# A nanobody against a helix-turn-helix regulator

The starting design is a nanobody that rests mainly on its CDR2 loop, against a helix-turn-helix transcriptional regulator from a Candidatus Fermentithermobacillaceae bacterium. All structures and binding outcomes here are computed predictions, not measurements.

Target sequence: MNRFSPSRLRTALQKSGMNQAELAGKMGVSRAALSRILRGLRSPNSRFIAALKRGFPNLPMEYFFEIRPPKEERPGRK

Starting nanobody, numbered sequentially along the chain: QVQLVESGGGLVQPGRSLRLSCAASGYTIGDHKTAWYRQAPGKQRELVASIYPLDIEQYADSVKGRFTISRDNGKNTVYLQMNSLKPEDTAVYYCNVDSNKYWGQGTQVTVSS

The predicted pose of the binder on its target:
Amino acid sequence: MNRFSPSRLRTALQKSGMNQAELAGKMGVSRAALSRILRGLRSPNSRFIAALKRGFPNLPMEYFFEIRPPKEERPGRK
Amino acid sequence: QVQLVESGGGLVQPGRSLRLSCAASGYTIGDHKTAWYRQAPGKQRELVASIYPLDIEQYADSVKGRFTISRDNGKNTVYLQMNSLKPEDTAVYYCNVDSNKYWGQGTQVTVSS
């Protein structure tokens, strides 16, 4: 199960040297939407996720998602 | 044609260091994700470290703090600096580019007394 990671988006923004306004412009999204998604206050919709290719054309889409580990069953040890 | 050549493996004592190199030809390594995987006998191949464009690095928990991935775009080469080596790091190490698209032949790392 893959979940969008605001932390990975924040890291990519930091490493790019862009500010939020520059990234929002490059992605074609509003600054408000970008800010809320970066802070984890709003989940990205499909349009925002597609826009990540415009913001970071060289990063694979998989970079922005974390694989949630499956629920692990522990052996019955005492 | 894309070719990836791993080098730098060897036999070392626990606590020592090695640096692996993955030299690419026919491919610009800095434009894509490069990863190091390893496979010990009888085990599944596992991800060790990744480097993305913008020099974003990711590490498996088992190597975090001991291994460092880096890239030299001028030499079209990715490195894995392996410090504080342990016997459990013994494996064949493989370079992979572009999300499993291109693989090298592997280099053996053996950590043993």

The site joins a target helix carrying R8, T11, A12, K15 and S16 to a loop carrying F56, N58, L59 and P60, with E62 and Y63 in the helix that follows. The binder's Y52, P53, L54 and I56, all in CDR2, pack against this surface, while its K33 in CDR1 and S99 in CDR3 reach target E62. Each mutant is built on, and compared with, the best design so far, which I call the incumbent.

## The polar edge and the CDR2 loop

K33Y and S99T change both binder partners of target E62: the lysine forms a salt bridge with it and the serine a hydrogen bond. The mutant ranks lower. Y33 finds no steady contact, T99 only grazes E62, and binder L54 loses target S16 and F56. The likely cost is leaving the carboxylate without a good partner.

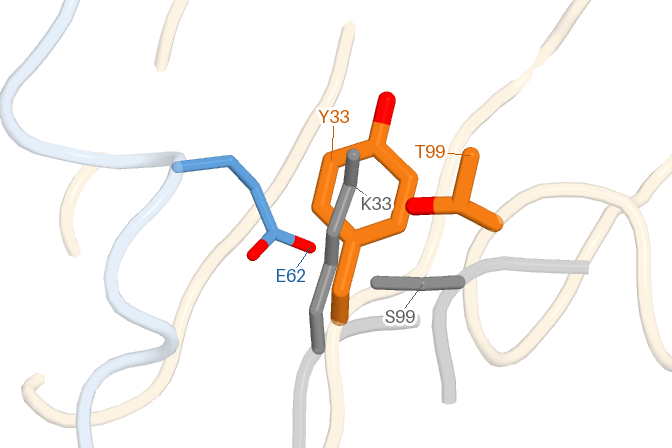
K33Y and S99T beside target E62, with old side chains gray, new ones orange and target residues blue. In every panel, a dashed line is a polar contact in that particular model; the description keeps to bonds found in a majority of the models.

Y52N, P53E and D55Q move the changes into CDR2. Y52 lies on target L59, P60 and Y63, P53 on N58 and L59, and D55 just brushes K15. Predicted binding is far weaker, and the nanobody has no reliable placement. Two rings have given way to polar side chains over a largely nonpolar patch, which probably suits it poorly.

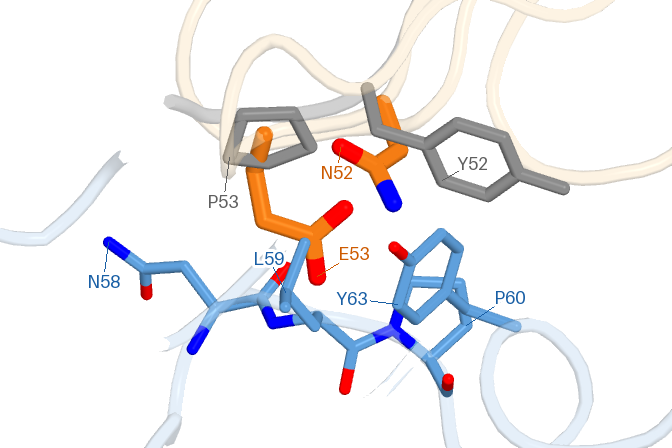
Y52N and P53E overlaid on the earlier pose, with target N58, L59, P60 and Y63.

Y52L and P53H replace the same two rings over the target loop, while Q58W enlarges a binder residue that only skims target R8 and Y63. This mutant is far inferior by the score and has no convincing pose. Leucine keeps position 52 hydrophobic, so either that is insufficient or the bulkier histidine and tryptophan do the damage.

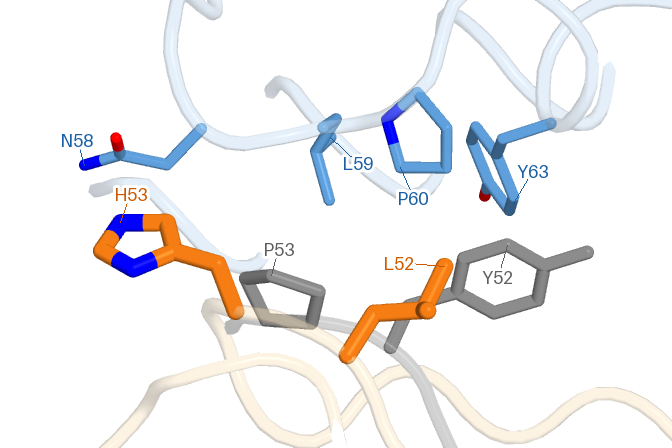
Y52L and P53H near target N58, L59, P60 and Y63.

K33R, P53L and L54Q alter the salt bridge to target E62, the proline on N58 and L59, and the leucine on S16 and F56. Together they are expected to reduce affinity sharply, and the binding mode becomes uncertain. Arginine keeps the charge, so I suspect the CDR2 mutations more: proline restricts the backbone and may hold this turn in shape.

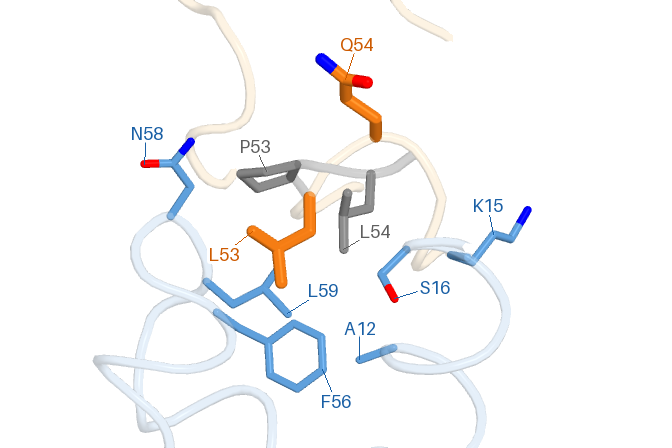
P53L and L54Q on the earlier pose, with target A12, K15, S16, F56, N58 and L59.

Y52G removes the ring from target L59, P60 and Y63, and L54W puts a larger side chain where leucine meets S16 and F56. The pair ranks much lower, with no dependable pose. Glycine presumably leaves a gap and loosens the loop, and bulk two residues away is unlikely to make up for it.

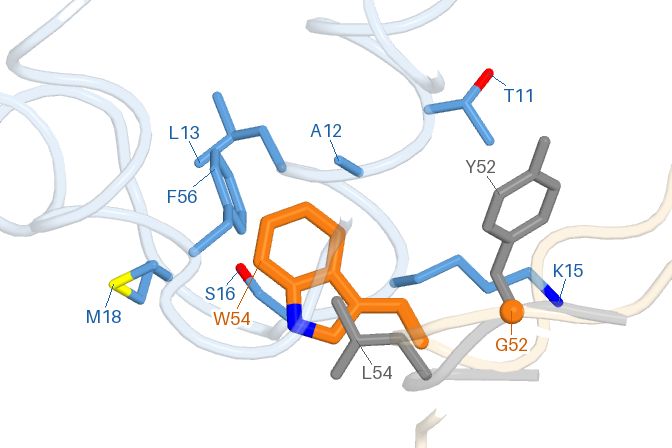
Y52G and L54W on the earlier pose, with target residues including A12, K15, S16 and F56.

D31S, K33Q and S99Y return to the edge, where binder D31 lightly touches target N58 and the other two engage E62. Predicted binding is weaker. S31 remains marginal at N58, Q33 only brushes P60, and Y99 packs against E62. That packing apparently cannot replace the salt bridge and hydrogen bond.

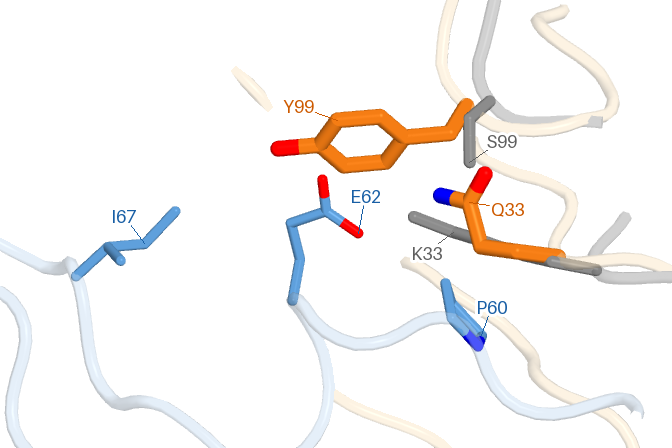
K33Q and S99Y near target P60, E62 and I67.

Y52I swaps the ring on target L59, P60 and Y63 for a branched aliphatic group, and L54K replaces the leucine on S16 and F56. By the score the mutant is far inferior, and it settles into no clear position. Isoleucine lacks the broad face of a ring, and the new lysine would sit near target K15; either could be responsible.

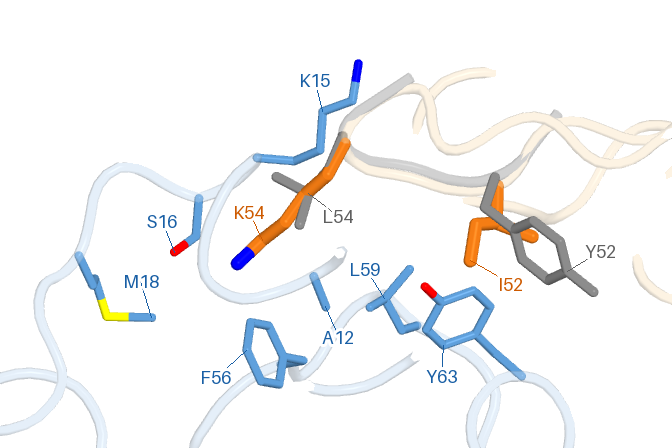
Y52I and L54K on the earlier pose, with target residues including K15, F56, L59 and Y63.

## Around target Y63, L59 and R8

Y52W enlarges the ring lying on target L59, P60 and Y63, and Q58V shortens the glutamine that skims R8 and Y63. The mutant ranks higher and becomes the incumbent, so both mutations carry forward. W52 covers P60, E62 and Y63, V58 packs on R8, and binder P53 gains P60, although L54 gives up S16 and F56. The wider indole and a nonpolar group against the arginine's stem are both plausible gains, and this mutant cannot separate them.

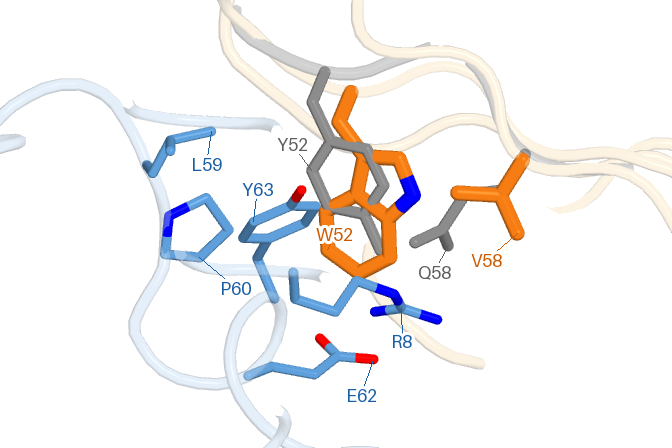
Y52W and Q58V with target R8, L59, P60, E62 and Y63.

W52F trims the ring now on target P60, E62 and Y63, and D55Y replaces the aspartate that grazes K15. These mutations are expected to reduce affinity greatly, and no trustworthy pose emerges. The loss is surprising from ring size alone, since tyrosine holds a pose at 52. Phenylalanine's lack of a polar group may matter, or D55 may support the CDR2 turn.

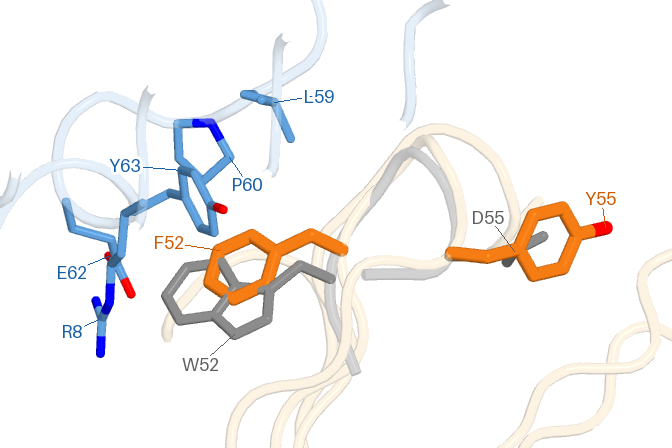
W52F and D55Y, with target R8, L59, P60, E62 and Y63.

P53R, D55Y and I56F change the proline on target N58, L59 and P60, the aspartate near K15, and the isoleucine nestled among T11, A12, K15, L59 and Y63. Predicted binding is much weaker, with the placement unresolved. Phenylalanine may be too large for that hollow, but the other two mutations could equally have disturbed the loop.

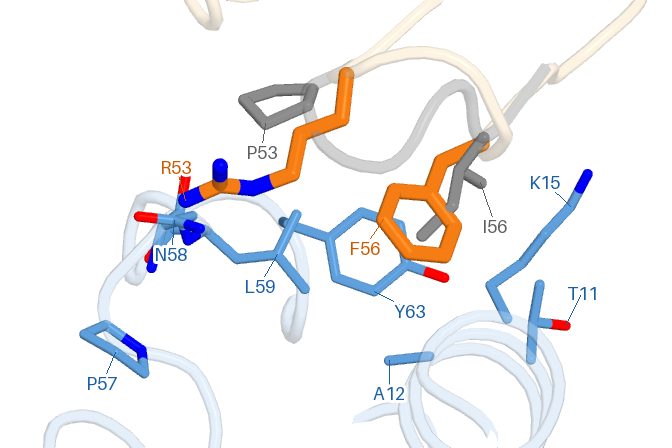
P53R and I56F on the earlier pose, with target residues including T11, A12, K15, N58, L59 and Y63.

P53G, L54W and S99N affect the proline on the target loop, the leucine that now rests on L59, and the hydrogen bond to E62. The mutant falls far lower in the ranking and has no reliable pose. Putting the most flexible residue in place of the most constrained, next to a bulky tryptophan, probably unsettles CDR2.

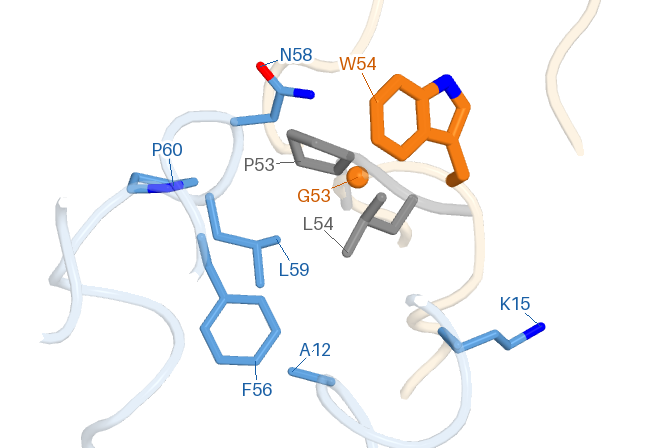
P53G and L54W on the earlier pose, with target A12, K15, F56, N58, L59 and P60.

P53W, L54I and S99A address the same positions, which meet the target's N58 to P60 stretch and E62. The result is far inferior by the score, again without a defined pose. Isoleucine is a modest change and alanine removes just a hydroxyl, so the proline replacement is my leading suspect.

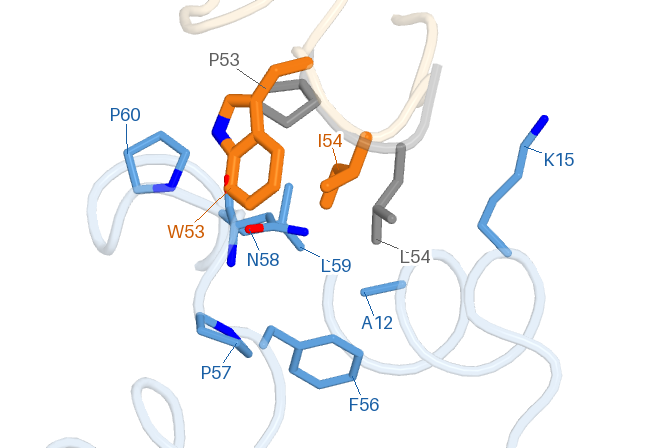
P53W and L54I on the earlier pose, with target residues including F56, N58, L59 and P60.

K33S removes the lysine paired with target E62, and V58D puts an acid where valine packs on R8. The mutant ranks lower than the incumbent. D58 does form a salt bridge with R8, but S33 has no stable contact and the nanobody shifts its position. The new ion pair seems not to repay the loss of the old one and of the valine's packing.

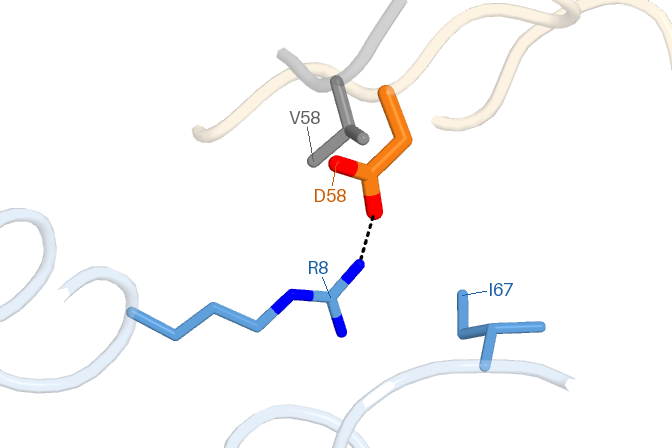
V58D with target R8 and I67.

## The CDR2 turn and the hollow beside it

P53Y, L54I and D55G rewrite three consecutive binder residues, which touch target N58 to P60, L59 and, faintly, K15. Predicted binding is far weaker and the pose is indeterminate. Small, large, charged and nonpolar replacements for P53 have all accompanied a lost pose, which suggests that proline's shape matters, though it is never changed alone.

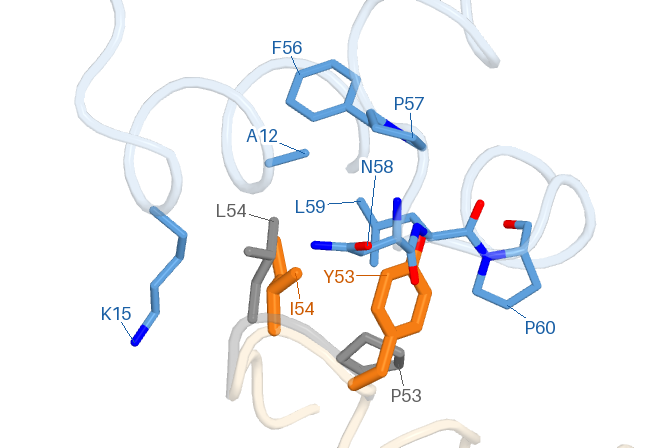
P53Y and L54I on the earlier pose, with target residues including K15, F56, N58, L59 and P60.

W52Y restores the original ring in place of the tryptophan on target P60, E62 and Y63. With it come L54I, at the contact with L59, and I56A, in the hollow lined by T11, A12, K15, L59 and Y63. The combination is expected to reduce affinity substantially, though a pose remains. Y52 lies on L59, P60 and Y63 and I54 on A12 and L59, but A56 reaches only K15 and Y63, and binder P53 loses L59 and P60. Since tyrosine serves in the starting design, the underfilled hollow is probably a large part of the cost.

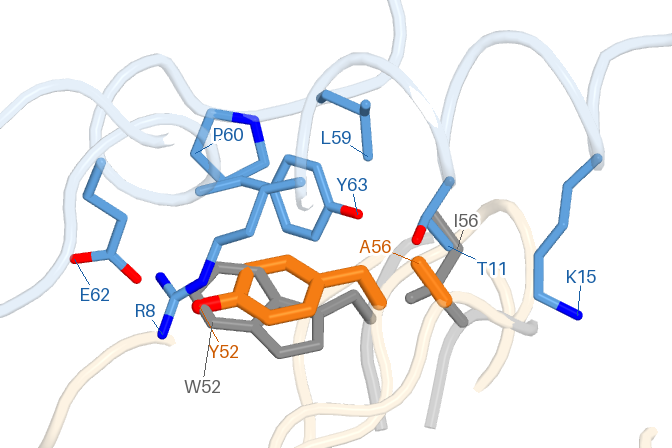
W52Y and I56A with target R8, T11, K15, L59, P60, E62 and Y63.

I56L reshapes the side chain in that hollow, V58I lengthens the one on target R8, and S99N replaces the serine hydrogen-bonded to E62. This mutant is superior by the score, and all three mutations are kept. L56 retains the same neighbors, I58 spans R8 and Y63, and N99 has no lasting target contact. Binder W52 gains L59, while L54 moves from L59 to F56. Closer nonpolar packing is the likely explanation, though no single mutation can be credited, and the hydrogen bond from position 99 appears dispensable here.

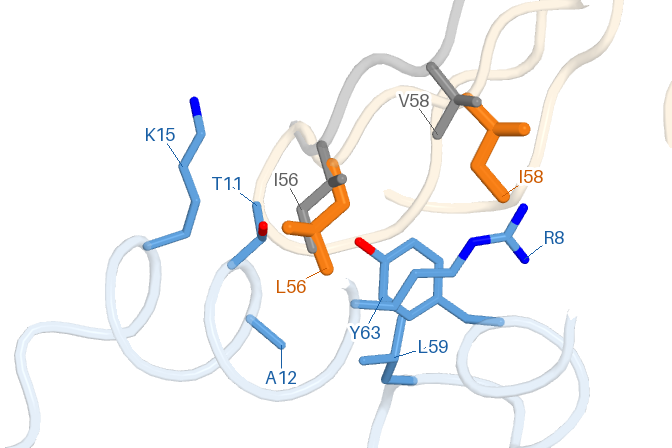
I56L and V58I with target R8, T11, A12, K15, L59 and Y63.

## The whole interface

That mutant is the best design of the run. It carries Y52W, I56L, Q58I and S99N, ranks far higher than the start, and has a confidently predicted interface.

Final nanobody: QVQLVESGGGLVQPGRSLRLSCAASGYTIGDHKTAWYRQAPGKQRELVASIWPLDLEIYADSVKGRFTISRDNGKNTVYLQMNSLKPEDTAVYYCNVDNNKYWGQGTQVTVSS

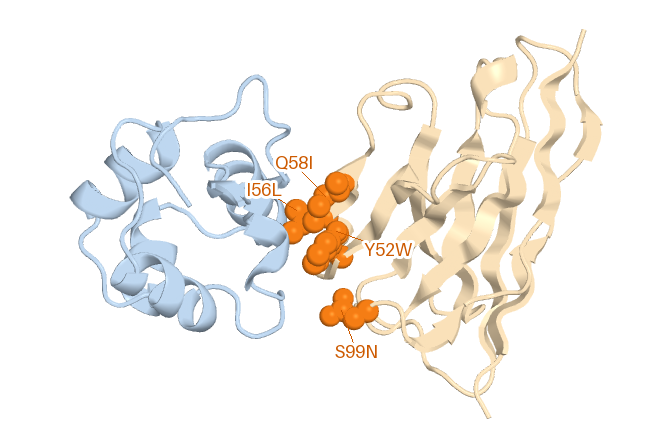
The final complex, with the target pale blue, the binder pale orange and side chains that differ from the start as orange spheres.

The predictions favor a largely hydrophobic CDR2 spread across the target's helices and loop. They favor tryptophan at binder position 52 over target L59, P60, E62 and Y63, proline at 53 against N58, L59 and P60, and leucine at 54 by S16 and F56. Position 56 suits a medium aliphatic side chain, leucine in the best design, among T11, A12, K15, L59 and Y63. Position 58 suits a branched nonpolar one, with isoleucine reaching both R8 and Y63. At the edge, binder K33 supplies the salt bridge to target E62, while position 99 can do without a contact.

The predictions disfavor replacing binder K33, P53 or D55, losing the large ring at 52, putting polar or bulky groups at 54, and using alanine or phenylalanine at 56. Each of these is tested only alongside other mutations, so the individual preferences remain inferences.